The target was a DUF86 domain-containing protein from Actinomycetes, with the sequence: MPRDGDRDSLYLTDIVEAAQTVARWIDDHGDGWRDDEILLNAVPRQLMVVGEAANCLSSQTRERLPDVPWHRIRGFRNHAVHAYFSIDWAIVCEIAVADLPDLRRRAMVLLRADYPEIAAALDGRSQMPPA

The starting design was a 67-residue minibinder: SDDEDDDDELEELAFRFKKRLFRALFPSEENDEILDEITDPEAMSFFFNEFRPLLEYAIRENARRRR

The two are predicted to dock like this:
Amino acid sequence: MPRDGDRDSLYLTDIVEAAQTVARWIDDHGDGWRDDEILLNAVPRQLMVVGEAANCLSSQTRERLPDVPWHRIRGFRNHAVHAYFSIDWAIVCEIAVADLPDLRRRAMVLLRADYPEIAAALDGRSQMPPA
Amino acid sequence: SDDEDDDDELEELAFRFKKRLFRALFPSEENDEILDEITDPEAMSFFFNEFRPLLEYAIRENARRRR
Repeated sequence: MPRDGDRDSLYLTDIVEAAQTVARWIDDHGDGWRDDEILLNAVPRQLMVVGEAANCLSSQTRERLPDVPWHRIRGFRNHAVHAYFSIDWAIVCEIAVADLPDLRRRAMVLLRADYPEIAAALDGRSQMPPA
Repeated sequence: SDDEDDDDELEELAFRFKKRLFRALFPSEENDEILDEITDPEAMSFFFNEFRPLLEYAIRENARRRR
């Protein structure tokens, strides 16, 4: 019987690889990376890869719908369209240096537990030096 | 594999990550208030999926303008 968990290894890998890529860009660039227009343009794309992969991980299908204020959420869509050119880059940078490493570490724990060959390959390809 | 405790931690980290990504890409007091009302990771995942095309559009359009 095929396991839904086999697709989890793909999504966990996407998280680790995107996080390693961002970490490598920051290390290669140094402290000036927050001012580099090309790098800042590329970082949100990697964050989107992580978000999509995390969203596709097998969160078990739940029978109950989440209790969400959908009327206010329609307002979010309308307001977001008008504000989409005002990205808060400080938050993007905080995600890249704080949240993303935590996600990578956690994804690697899960990969080592269930997919050790994949975890070993990702450790061997890492461009981030160990601390 | 013992995935449930580790999946719960990854789910919580992913929940925070997705919420902060929306705050970064669509900053406003009203949007932040809406996002703060989403306290369930499953609700955040549903929200992310509903608005994924808008996130992609915002990233693409901002990159185009900065070039």

The site was largely helical. Its nonpolar surface included target Leu47, Met48, Ile73, Phe76, Ile95 and Leu103, alongside a loop spanning Tyr84 to Asp88. Its charged residues included Glu52, Asp99, Asp102, Arg72, Arg77 and Arg106. The binder engaged it with three helices and the loop following helix 1. All structures and binding effects described here were predicted, and none was measured. Each candidate was made from, and compared with, the best design so far, termed the incumbent.

A63S left predicted binding essentially unchanged. In binder helix 3, Ala63 had only grazed target Asn41, and serine made similarly marginal contact with Asn41 and Arg45. The added hydroxyl appeared to offer little at this peripheral position, and the starting design remained the incumbent.

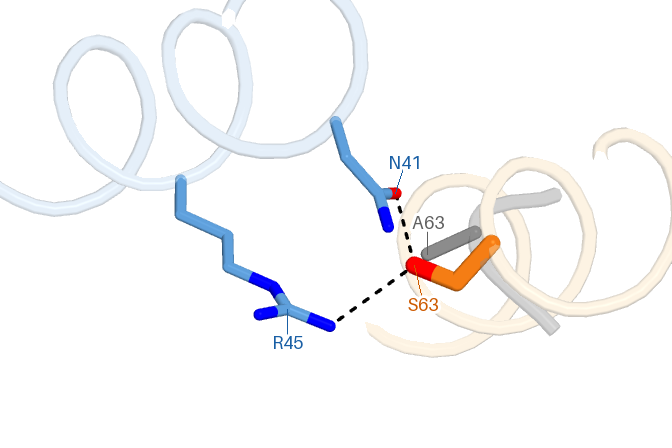
A63S near target Asn41 and Arg45, with the old side chain in gray, the new one in orange and target residues in blue. Dashes in these pictures mark polar contacts in a single prediction; the discussion ignores those that don't recur across predictions.

R16Y was strongly disfavored by the calculation. Binder Arg16, in helix 1, had formed a salt bridge with target Asp99, which tyrosine scarcely reached. Loss of the charge pair probably contributed, and a new salt bridge between binder Glu50 and target Arg77 did not compensate.

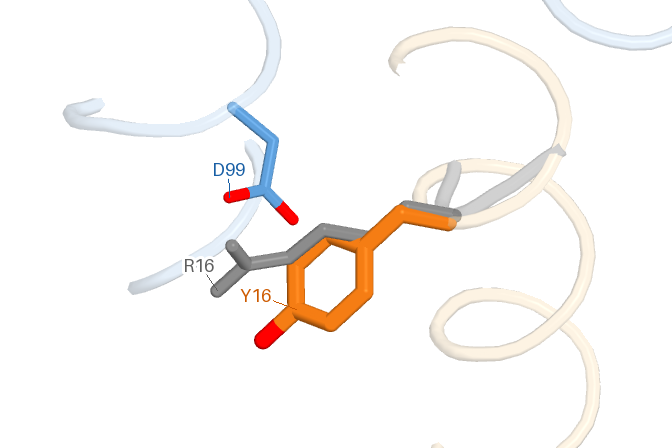
R16Y beside target Asp99.

L13I+E50R+R65K ranked far worse than the incumbent. In helix 1, binder Ile13 retained leucine's packing against target Asp102, Leu103 and Arg106. In helix 3, position 50 exchanged a glancing contact with target Arg77 for one with Trp70, and binder Lys65 lost arginine's contact with target Phe85. That loss, the charge reversal or isoleucine's lower helix propensity could each have mattered.

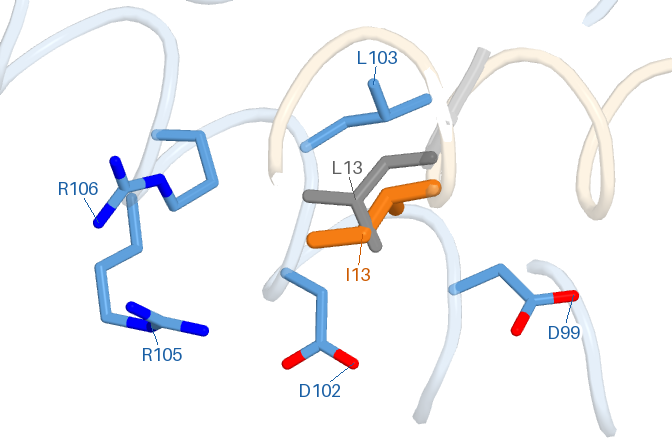
L13I among target Asp99, Asp102, Leu103, Arg105 and Arg106.

D6S+F22A+F47Y reduced predicted binding. Binder Ser6, in helix 1, traded a salt bridge with target Arg106 for hydrogen bonds. Binder Phe22 in helix 1 and Phe47 in helix 3 had both rested against target Phe76, with Phe47 also meeting Ile73, and neither replacement kept a persistent contact. Thinner aromatic packing was a plausible cause, although no replacement was tested alone.

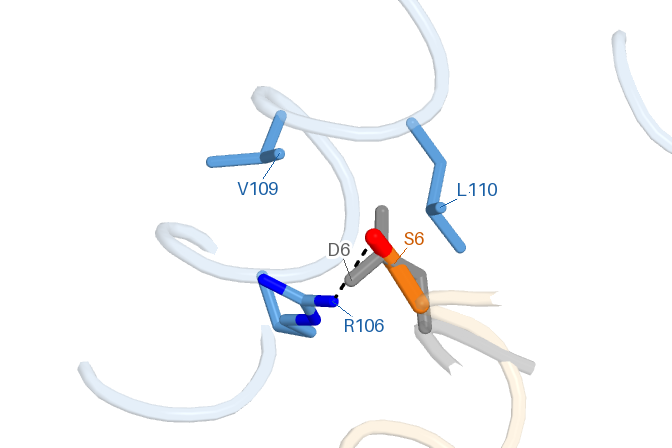
D6S with target Arg106, Val109 and Leu110.

With D6S+R16S+R20Y, predicted binding was greatly reduced. These helix 1 replacements removed the salt bridges from binder Asp6 to target Arg106, from binder Arg16 to target Asp99, and from binder Arg20 to target Glu94 and Asp99. The new tyrosine lay against target Ile91 and Ile95, but this packing apparently could not replace the charge pairs.

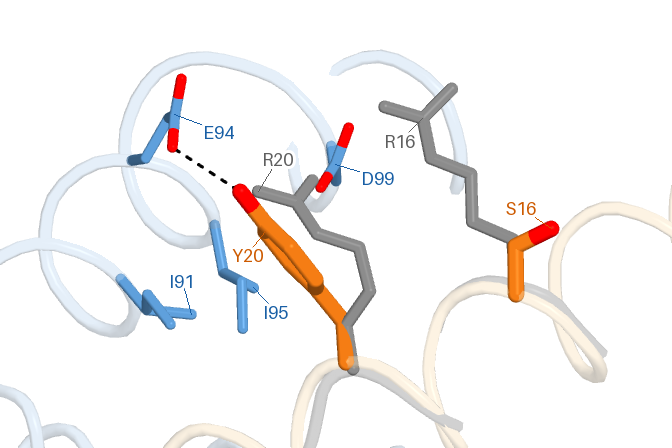
R20Y and R16S with target Ile91, Glu94, Ile95 and Asp99.

E11Q+L13R+E50D ranked far worse. Binder position 11 had no stable contact before or after. Binder Arg13 paired with target Asp102 but also brought positive charge close to target Arg106, and the salt bridges of binder Asp6 and Arg16 were lost. The arginine may have disrupted the surrounding charge network, outweighing a new bridge from binder Asp50 to target Arg77.

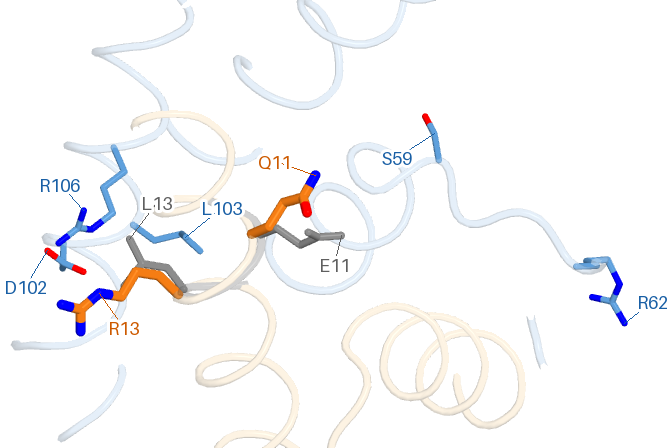
L13R and E11Q with target Ser59, Arg62, Asp102, Leu103 and Arg106.

E56R improved predicted binding and became the incumbent. Binder Glu56, in helix 3, had touched target Met48 while lying close to the similarly charged Glu52. Arginine formed a salt bridge with that glutamate instead. Since this was the only replacement, turning repulsion into attraction was the likeliest explanation, though a few packing contacts also shifted elsewhere.

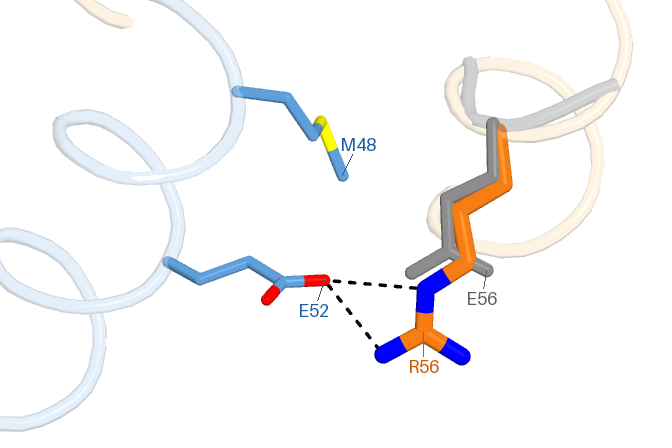
E56R beside target Met48 and Glu52.

E9Y, made on the E56R incumbent, was disfavored. Binder Glu9, in helix 1, had formed salt bridges with target Arg105 and Arg106. Tyrosine preserved only the packing against Arg106, suggesting that the negative charge was what suited this basic patch.

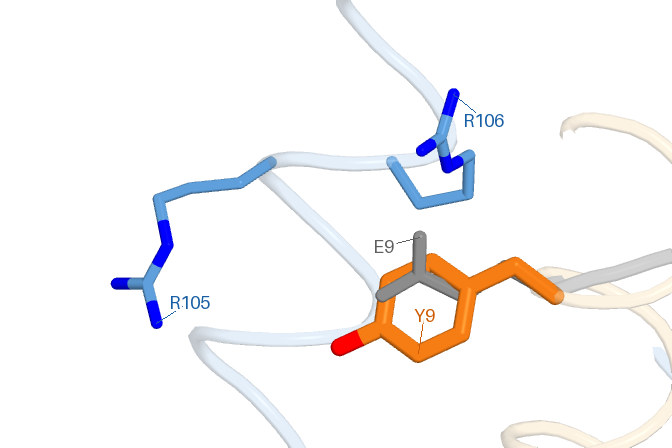
E9Y beside target Arg105 and Arg106.

A14I+F26L+N49Q ranked worse. In helix 1, binder Ile14 settled against target Ala54, which alanine had only brushed, while in helix 3 binder Gln49 preserved a hydrogen bond to target Asn55. In the binder loop, Leu26 kept contact with target Phe76 but exchanged Ala80 for Phe85. Binder Phe17 also lost contact with target Gly51. This candidate alone could not identify the cause.

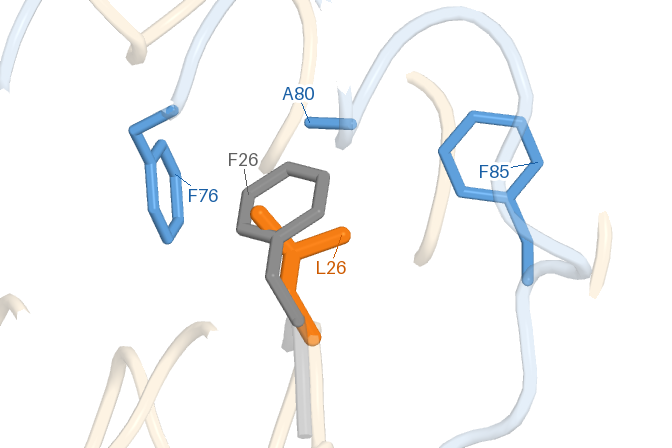
F26L with target Phe76, Ala80 and Phe85.

D6Q+E9Q+R52Y sharply reduced predicted binding. Both glutamines made hydrogen bonds to target Arg106 where the acidic residues had made salt bridges. In helix 3, binder Tyr52 kept contact with target Met48 but not target Glu52, and the bridge from binder Arg56 to that glutamate disappeared. Charge pairing thus appeared to suffer in two regions at once.

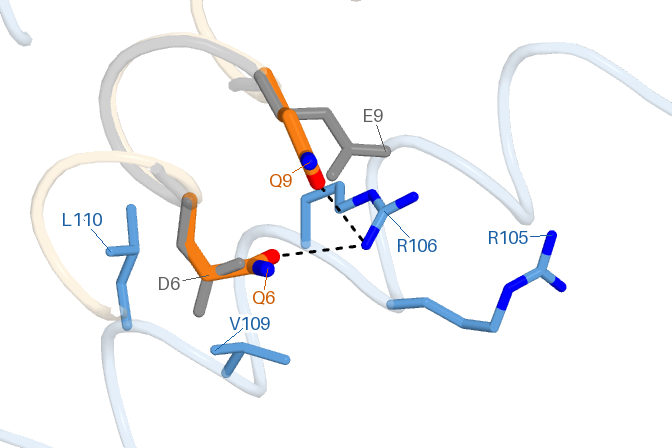
D6Q and E9Q with target Arg105, Arg106, Val109 and Leu110.

F26L alone was disfavored by the calculation. The binder loop residue again exchanged target Ala80 for Phe85 while retaining Phe76, and binder Arg16 lost its bridge to target Asp99. An aromatic ring probably filled this space better than the smaller leucine. This replacement might therefore have been enough to explain the result for A14I+F26L+N49Q.

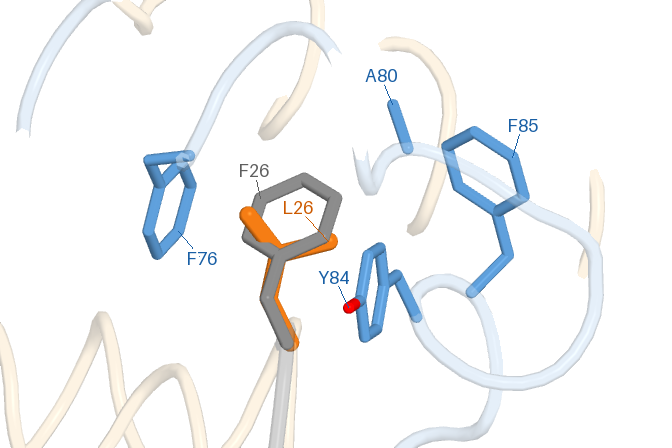
F26L with target Phe76, Ala80, Tyr84 and Phe85.

A24Y ranked far worse. At the end of helix 1, binder Ala24 had sat against target Ile91 and shared a main-chain hydrogen bond with target Asp88. The candidate could not be placed reliably on the target, so its contacts were unknown. So close a backbone approach may have left no room for tyrosine.

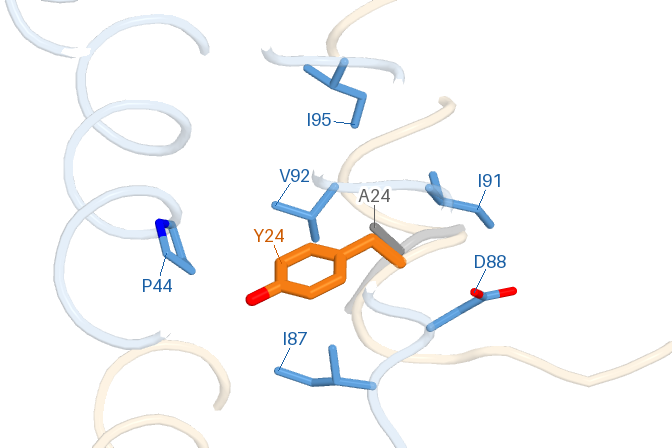
A24Y with target Pro44, Ile87, Asp88, Ile91, Val92 and Ile95.

E9L+P27Y+I34V was strongly disfavored, and its bound arrangement was likewise uncertain. In the incumbent, binder Glu9 had paired with target Arg105 and Arg106, binder loop residue Pro27 had met target Ser86 and Asp88, and Ile34 of binder helix 2 had lain against target Arg72 and Phe76. Lost charge, altered loop geometry and reduced packing were all possible causes.

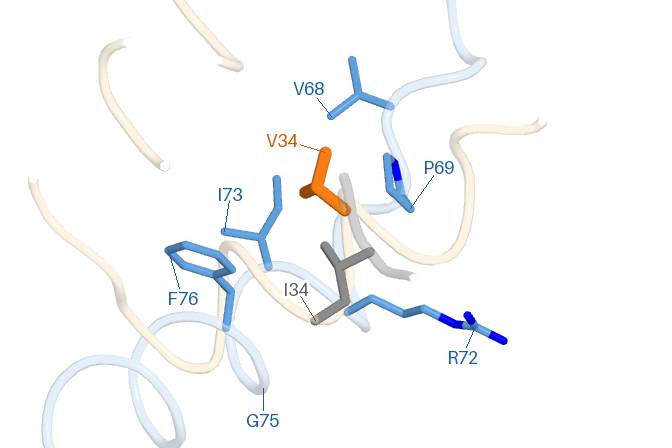
I34V laid onto the incumbent's pose, with target Val68, Pro69, Arg72, Ile73, Gly75 and Phe76.

With K18F, predicted binding fell steeply. Binder Lys18, in helix 1, had donated hydrogen bonds to target Asn55 and Ser58. Phenylalanine packed against target Gly51, Ala54 and Asn55 but could not supply those bonds, which suggested that this spot needed a polar partner more than additional nonpolar surface.

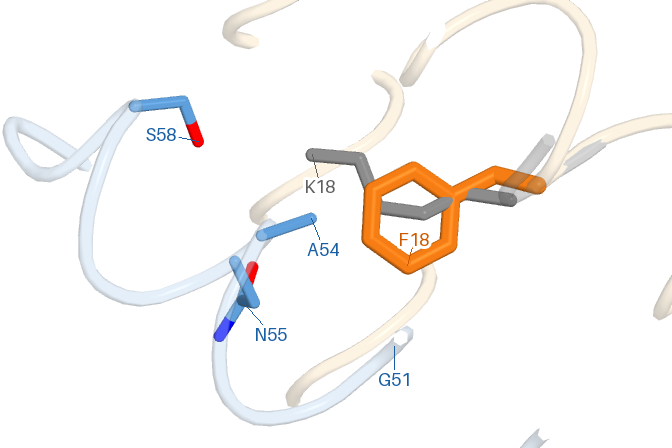
K18F with target Gly51, Ala54, Asn55 and Ser58.

L54G ranked far worse. Binder Leu54 had made only slight contact with target Ala80, and glycine made no lasting contact. Binder Asp3 also came near target Asp114, but these changes hardly explained so large an effect. Glycine's flexible backbone may have destabilized helix 3.

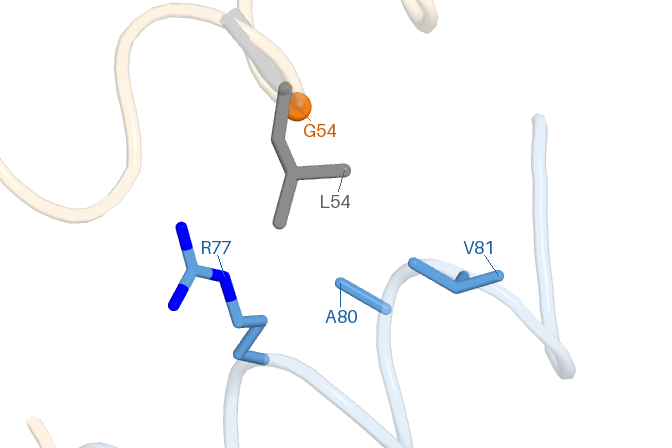
L54G near target Arg77, Ala80 and Val81.

A14I+N49Q+L54E was favored by the calculation, and all three replacements joined E56R in the incumbent. Binder Ile14 packed against target Ala54 and Gln60, extending alanine's marginal contact, and binder Gln49 maintained the hydrogen bond to target Asn55. Binder Glu54 formed a salt bridge with target Arg77 that leucine could not make, while binder Lys18 gained a hydrogen bond to target Gln60. Unlike glycine, glutamate suits a helix, and here it also complemented a nearby charge. The gain could not be assigned to L54E alone, however, because F26L might earlier have masked a benefit from the other two replacements.

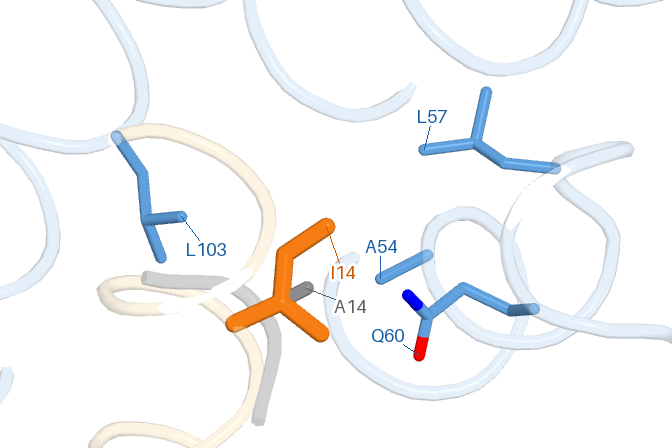
A14I with target Ala54, Leu57, Gln60 and Leu103.

I34R greatly reduced predicted binding relative to the new incumbent. Binder Ile34 had covered target Gly75 and Phe76, whereas arginine found no stable partner. A long cationic side chain was probably ill suited to this nonpolar surface, particularly with target Arg72 nearby.

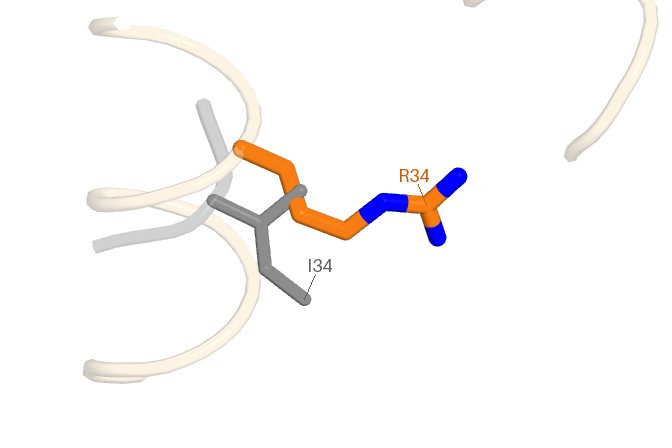
I34R, with the incumbent binder laid onto the candidate's pose.

The best design overall carried A14I+N49Q+L54E+E56R, ranked better than the start and had a confidently predicted interface. Its sequence was: SDDEDDDDELEELIFRFKKRLFRALFPSEENDEILDEITDPEAMSFFFQEFRPELRYAIRENARRRR

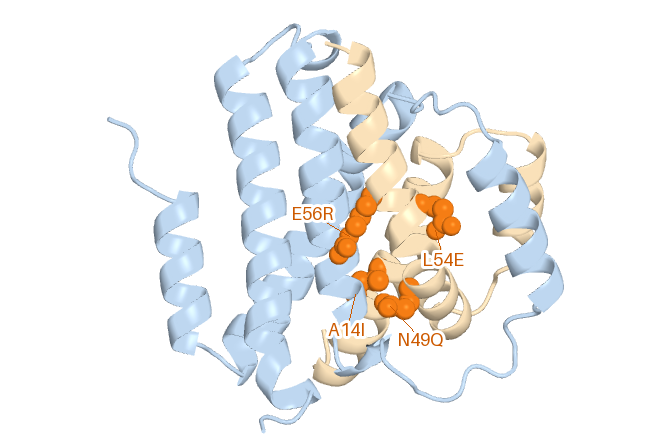
The final complex, with the target in pale blue, the binder in pale orange and the side chains changed by A14I+N49Q+L54E+E56R as orange spheres.

Taken together, the predictions favored a binder with a nonpolar center. Binder Phe17 lay among target Leu47, Val50, Ile95, Leu100 and Leu103, and binder Phe46, Phe48 and Phe51 supplied further aromatic packing, although none of these was varied. Binder Phe22, Phe26, Ile34 and Phe47 surrounded target Phe76, with single replacements supporting phenylalanine over leucine at 26 and isoleucine over arginine at 34.

Around that center, the predictions favored complementary polar groups: acidic side chains at binder positions 6 and 9 facing target Arg106, arginines at 16 and 20 facing target Asp99, arginine at 56 facing target Glu52, and a hydrogen-bond donor at 18 facing target Asn55. Support for positions 6 and 20 came only from combined replacements, as did that for binder Leu13, Ile14, Gln49 and Glu54. The changes to avoid, by these calculations, were exchanging salt bridges or hydrogen bonds for aromatic bulk, placing an acid at 56, crowding the backbone contact at 24 with a large residue, and introducing glycine into helix 3 at 54.